# Side-chain replacements in a nanobody modelled against a Pseudonocardia acyl dehydratase

Target, an acyl dehydratase from Pseudonocardia (possibly a single domain of it): MSDHPLVGDPLGPVGHRPDAVELFQYSAVLWNSHRIHYDADYTRDVAGHPAVVVPGPLQGTYLEQLLTGWARPGRLVELRYRNRASAYVDEELLAHGRVLEVGTDGRTVRCEVWLATADGRTTTTGEGTVELGWT

Starting binder, a 118-residue nanobody: QVQLQESGGGLVQAGGSLRLSCAASAAGVSINIMGWYRQAPGKERAAAAAAADDGDTGAADSVKGRFTISRDNAKNTVYLQMNSLKPEDTAVYYCAAFVIGDVYVLYWGQGTQVTVSS

Folding the sequences together gives this model.
Amino acid sequence: MSDHPLVGDPLGPVGHRPDAVELFQYSAVLWNSHRIHYDADYTRDVAGHPAVVVPGPLQGTYLEQLLTGWARPGRLVELRYRNRASAYVDEELLAHGRVLEVGTDGRTVRCEVWLATADGRTTTTGEGTVELGWT
Amino acid sequence: QVQLQESGGGLVQAGGSLRLSCAASAAGVSINIMGWYRQAPGKERAAAAAAADDGDTGAADSVKGRFTISRDNAKNTVYLQMNSLKPEDTAVYYCAAFVIGDVYVLYWGQGTQVTVSS
């Protein structure tokens, strides 16, 4: 039996560690378009290390996966998100969420979601709406 | 804002074809990418194919050569031609629309069942 969600219920955390192969595979399927560039952005972090930036839409995909995994067998209805800080390849990124509202049908759930590094730096924030599937 | 309506699913025997369509109603919103995800029983959801508003397309390796996506920007409609269907293509197929701006917004359809019998 699936539990009924309650306001305040956590989602995740679910860990991701993007590497160059994942960025390439992601780009080849959904983001292989001229509107979203997949070039690695080289930069130096505050410690002077060379770093490749994880694209914002890939970070959004991790939030999608959190919501769809949590709502299984349900579906994602809508996800809105904004990038807040850079994330870098080979960093562990944790997708988190929290139930904000459960509709009167008991099936429509709005959730706060965010992506953060293991040391607590928030890189992406958003809000998702899912429809649960009751078996 | 954006509402997605899928159609064209159904039951088909292996080797057969289906054509899915998804019309978006998007008053005042330009949709950057439209595409199809699928979720088979007991599997994770996976992207199948996507089309950008500039004509670029992409498809997963598992469906390349068998599935062709096309898009009519004037109608905000995306089509998925599925040929040479296999039982492993059995899934719920979801239309998705992605709006890119200061805030990224992903919209998701209710899905249409495709069942491929052996």

The site centred on a target strand running from R75 to R82. The binder's CDR3 and the framework after it lay along this strand, with backbone hydrogen bonds from binder Y104, L106 and W108 to target Y81, L79 and V77, respectively. Nearby, target helices presented L30, P57 and E64, and a loop presented W31. Binder Y37 and A50 rested against target L30, while binder I33 and F98 met target W31.

Residues are numbered sequentially along each chain, without an antibody numbering scheme. All structures and effects on binding described here were computed, and none was measured.

## 1. Round with D102Q

The replacement D102Q removed a negative charge from CDR3, where the aspartate grazed target R82. The predicted effect was negative, and the starting design was retained. Glutamine kept the same marginal contact, so the cost probably came from losing the attraction between a carboxylate and the arginine.

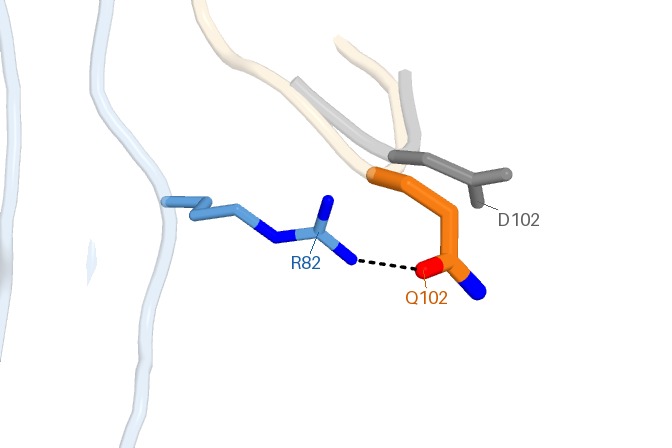
D102Q beside target R82, with the old side chain in gray, the new one in orange and the target's residues in blue. Each close-up shows one of several predicted models, with close polar atoms joined by dashes; a bond that most other predictions lack is treated as absent in the text.

## 2. Round with D53Y, F98Y and L106F

This round combined D53Y in CDR2 with F98Y and L106F in CDR3. D53 had no regular partner, F98 lay against target W31 and Y81, and L106 touched E64 while its backbone bonded to L79. Together they had a strongly negative predicted effect and were dropped. The binder could no longer be placed reliably. All three side chains grew, so crowding was plausible, but no single replacement could be blamed.

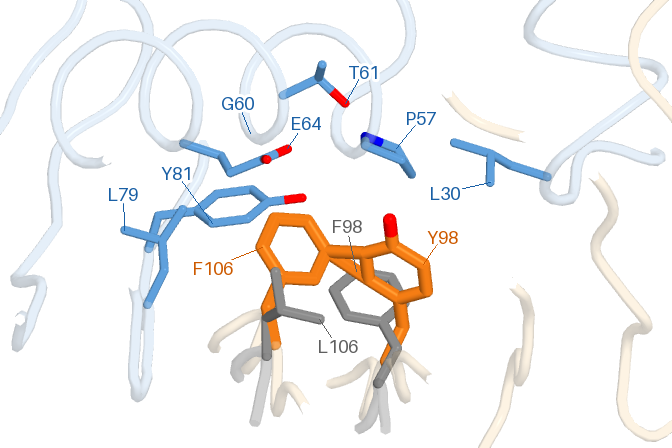
L106F and F98Y among target L30, P57, G60, T61, E64, L79 and Y81.

## 3. Round with Y107N

Y107N put a small amide in place of a CDR3 ring that leaned on target E78. The predicted effect was positive, making this the best design so far. Asparagine stayed against E78 and added a hydrogen bond to it, which likely helped in this setting, since an amide is a good donor to a carboxylate. Target S33 also changed partners, from binder D56 to binder I33.

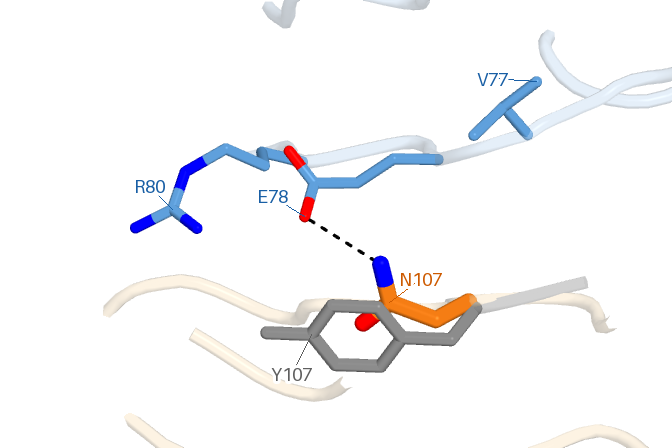
Y107N with target V77, E78 and R80.

## 4. Round with L106N

L106N made a hydrophobic CDR3 position polar. The leucine's steady contact at this stage was its backbone hydrogen bond with target L79. The predicted effect proved strongly negative, so leucine stayed. The binder adopted a different pose, in which N106 had no consistent partner. Because asparagine has the same backbone groups, the side chain presumably helped hold the strand in place among these particular neighbours.

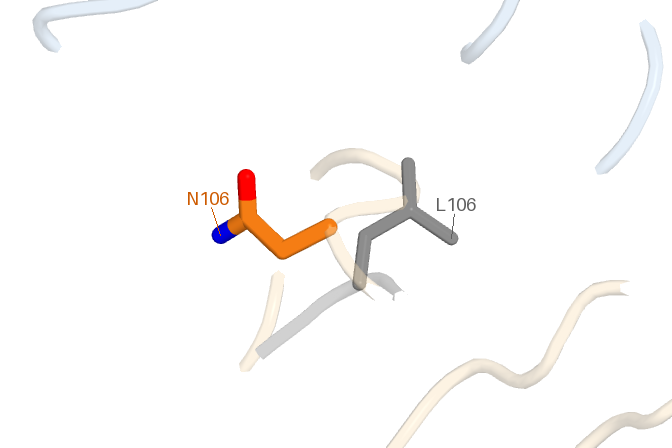
L106N with the old binder laid onto the new pose, and no target residue near enough to draw.

## 5. Round with D56E

D56E lengthened an acidic CDR2 side chain that by then made no lasting contact with the target. The predicted effect was neutral, and the replacement was not kept. Glutamate only brushed target S33 and R35, apparently too loosely to matter. Elsewhere, binder Y37 gained contact with target L30, while binder I33 lost S33.

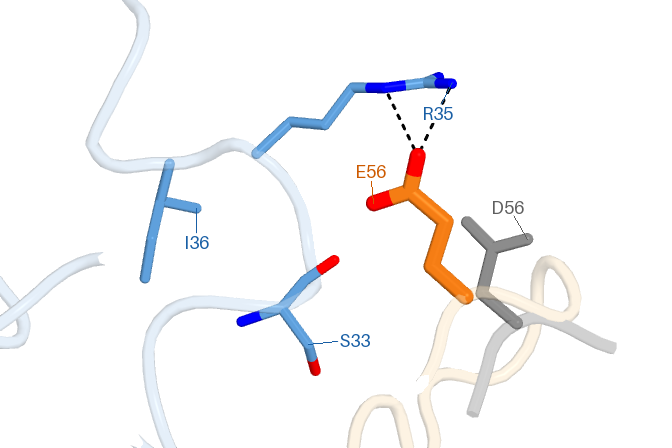
D56E near target S33, R35 and I36.

## 6. Round with D54H, D102S and V103A

D54H in CDR2 was tried with D102S and V103A in CDR3. D54 had no stable contact, D102 skimmed target Y81 and R82, and V103 skimmed those residues and R80. The combined predicted effect was large and negative, and none was carried forward. H54 found no partner, S102 made a hydrogen bond to R82 involving backbone, and A103 remained loosely near Y81 and R82. Removing two acidic groups facing an arginine-rich site may have hurt, although the three replacements could not be separated.

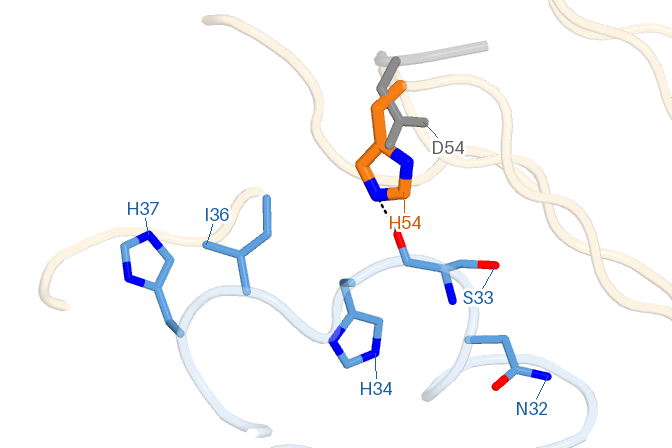
D54H with target N32, S33, H34, I36 and H37.

## 7. Round with V105P

V105P introduced proline into CDR3, where valine sat against target E78 and R80. A strongly negative predicted effect ruled it out. No dependable binding mode emerged. Valine favors an extended strand, whereas proline restricts the backbone and lacks an amide hydrogen, so it probably disturbed the pairing made by binder residues 104 and 106.

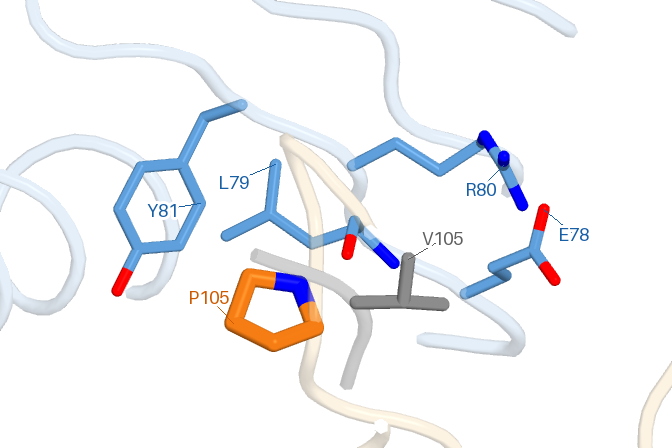
V105P laid onto the earlier design's pose, with target E78, L79, R80 and Y81.

## 8. Round with V103S

V103S exchanged a branched CDR3 side chain, in light contact with target R80, Y81 and R82, for a small polar one. Here the predicted effect was negative, and valine was retained. Serine made the same faint contacts, which left the result unexplained. Valine's greater bulk or its preference for strands may have mattered.

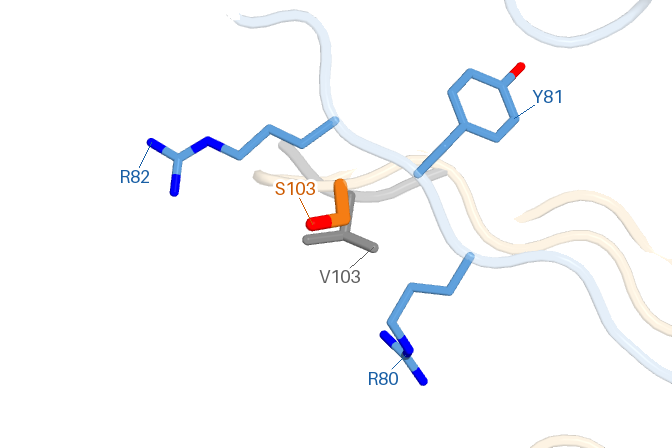
V103S beside target R80, Y81 and R82.

## 9. Round with L106S

L106S shortened the CDR3 residue whose backbone paired with target L79 and gave it a hydroxyl. Its predicted effect was strongly negative, leaving the best design so far unchanged. The position of the binder became uncertain. As in round 4, this version of CDR3 appeared to depend on the leucine side chain.

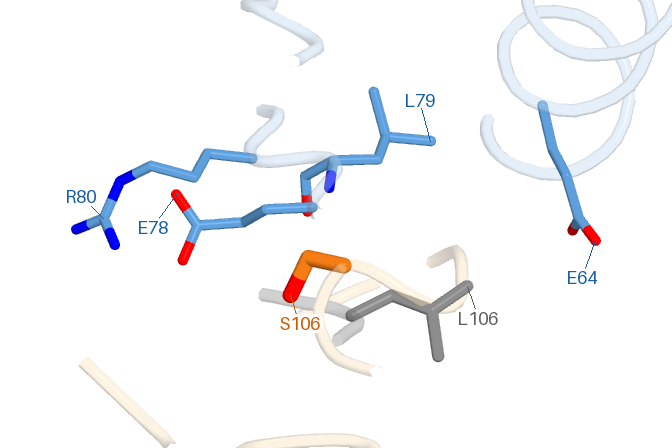
L106S laid onto the earlier design's pose, with target E64, E78, L79 and R80.

## 10. Round with Y104R

Y104R placed a positive charge in CDR3, where tyrosine nestled against target P57 and Y81 and shared a backbone hydrogen bond with Y81. The predicted effect was sharply negative, and the variant was discarded. It could not be modelled on the target with confidence. A flexible, charged chain was probably a poor substitute for a flat ring against proline and tyrosine, especially near target R80 and R82.

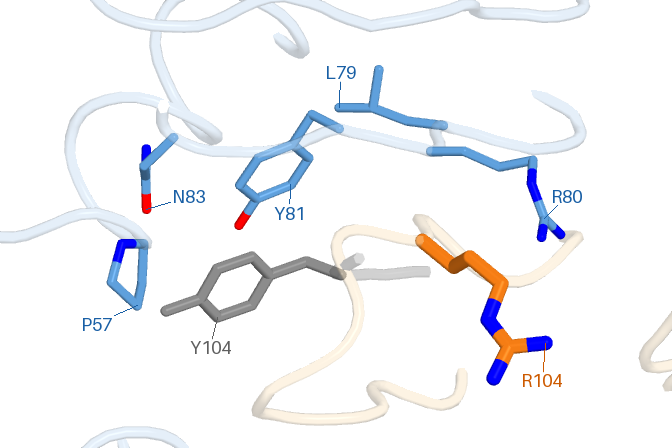
Y104R laid onto the earlier design's pose, with target P57, L79, R80, Y81 and N83.

## 11. Round with Y104W

Y104W set a larger ring system at the same position, where tyrosine met target P57 and Y81. With a positive predicted effect, this became the best design so far. Tryptophan preserved those contacts and the backbone bond, and also reached target W31. Its broader aromatic face likely covered this nonpolar patch more fully. Binder R45 gained a salt bridge with target E64, while binder I33 lost contact with S33.

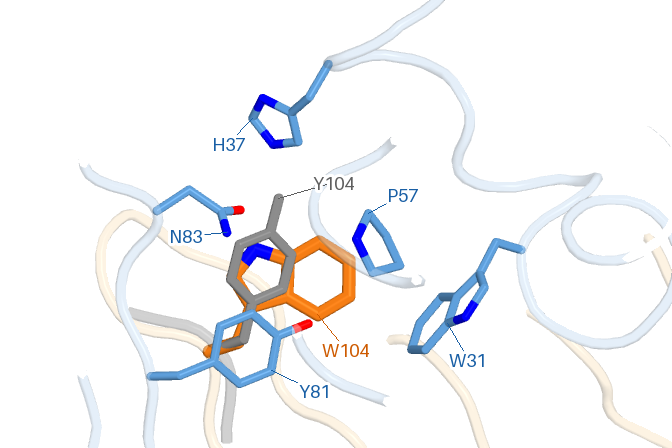
Y104W among target W31, H37, P57, Y81 and N83.

## 12. Round with D56E, W104Y and L106N

D56E, W104Y and L106N were made together. In the best design so far, D56 touched target S33, and W104 met W31, P57 and Y81. L106 lay against L79 and Y81, and both CDR3 residues bonded to the target's backbone. The set had a strongly negative predicted effect and was rejected. No reliable complex was obtained. The variant amounted to that of round 4 plus E56, so glutamate evidently did not rescue N106 alongside Y104 and N107.

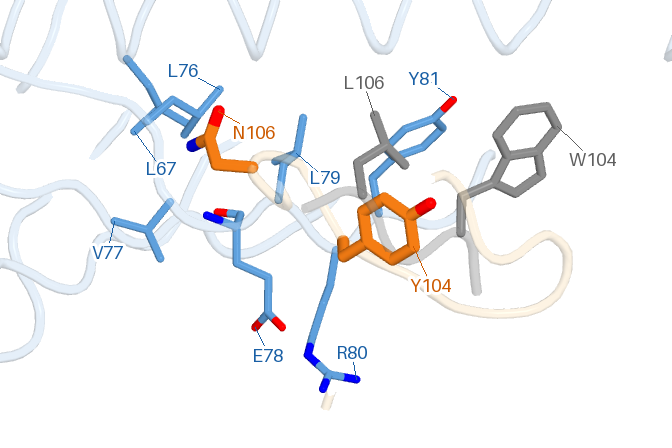
W104Y and L106N laid onto the earlier design's pose, with target L67, L76, V77, E78, L79, R80 and Y81.

## 13. Round with A59E

A59E added an acid in CDR2, where alanine made glancing contact with target A28 and V29. The predicted effect was negligible, and alanine remained. Glutamate did not engage the target consistently, suggesting that this position lay at the edge of the interface.

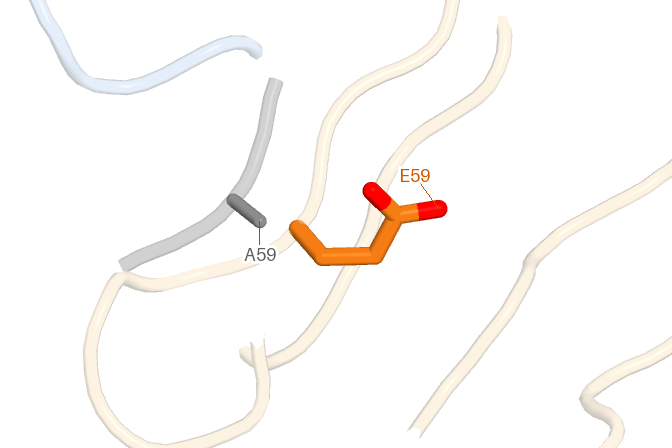
A59E, with no target residue near enough to draw.

## 14. Round with N32M

N32M replaced a polar CDR1 residue that had no persistent target contact with a longer, hydrophobic one. The predicted effect was heavily negative, so binder N32 was kept. The variant had no well-defined placement, a result the contacts did not explain. The asparagine may have supported the shape of CDR1, where the adjacent I33 met the target.

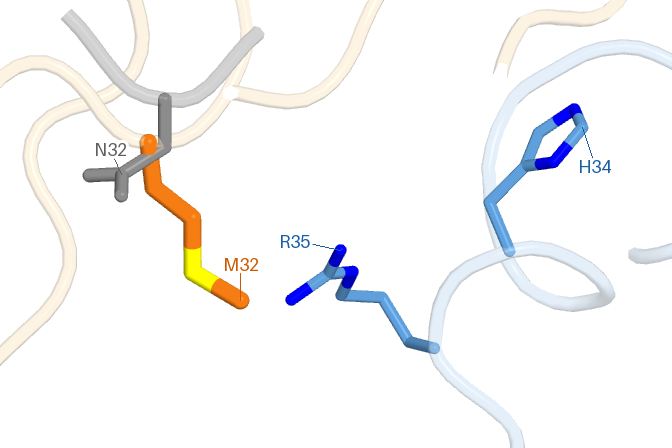
Binder N32M near target H34 and R35.

## 15. Round with D56E, L106N and N107Y

This round combined D56E, L106N and N107Y. Beforehand, D56 touched target S33, L106 rested on L79 and Y81 with a backbone bond to L79, and N107 hydrogen-bonded to E78. The predicted effect was positive, and all three were carried forward.

E56 formed a salt bridge with target R35. N106 kept the backbone bond to L79 and added a hydrogen bond to E64, while Y107 lay against E78. Binder W108 also hydrogen-bonded to E64 and shifted its packing from E78 and L79 to V77. Binder E44 met target Q65, and binder R45 lost its salt bridge with E64.

This variant differed from that of round 12 only in having W104 and Y107. One or both rings may therefore have steadied the strand enough for N106 to reach E64. The gain could not be assigned to any one replacement.

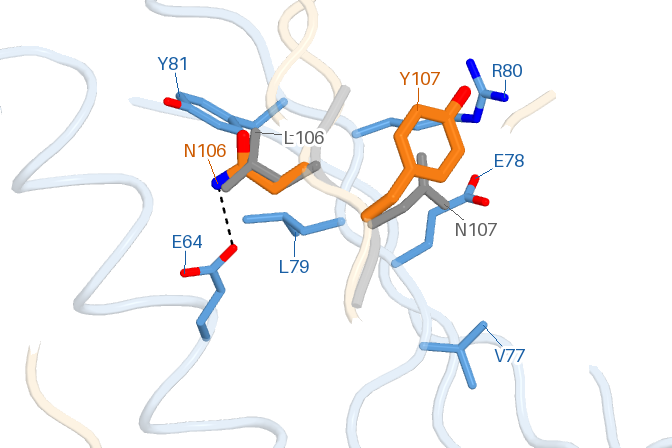
L106N and N107Y with target E64, V77, E78, L79, R80 and Y81.

## The resulting design

The best design overall came from round 15: QVQLQESGGGLVQAGGSLRLSCAASAAGVSINIMGWYRQAPGKERAAAAAAADDGETGAADSVKGRFTISRDNAKNTVYLQMNSLKPEDTAVYYCAAFVIGDVWVNYWGQGTQVTVSS

It differed from the start by D56E, Y104W and L106N, with position 107 restored to tyrosine. Its interface was modelled with confidence, and the predicted effect relative to the start was strongly positive.

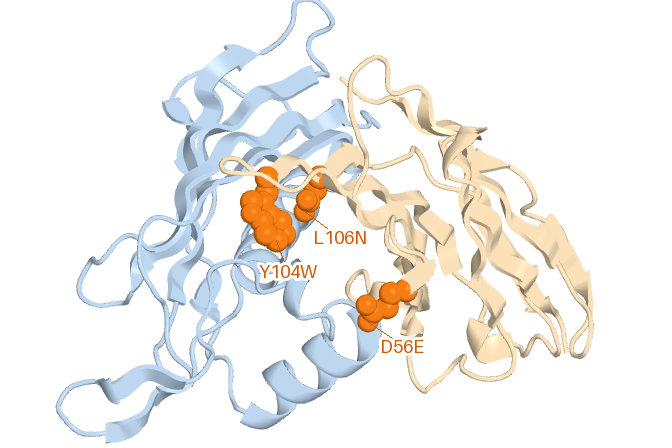
The whole final complex, with the target in pale blue, the binder in pale orange and the side chains that differ from the start as orange spheres.

## What the predictions favored at this site

The predictions favored an extended binder strand paired with the target's, with backbone bonds from binder positions 104, 106 and 108 to target Y81, L79 and V77, and from W108 and G109 to R75. Position 104 called for an aromatic ring against target P57 and Y81, preferably tryptophan. Valines suited positions 103 and 105, beside target R80. Away from the strand, binder I33, Y37 and A47 covered target W31, L30 and V29, respectively, although these positions were never varied.

Acidic side chains complemented the target's arginines. In the final model, binder D102 formed a salt bridge with R82, and binder D54 and E56 did so with R35, though D56E alone was neutral.

Positions 106 and 107 depended on context. With leucine at 106 and tyrosine at 104, asparagine was preferred at 107, facing target E78. Asparagine at 106, facing target E64, was favored only in the design that also carried W104, Y107 and E56.

The predictions argued against proline at binder position 105, arginine at 104, serine at 103 or 106, loss of the charge at 102, and methionine at 32.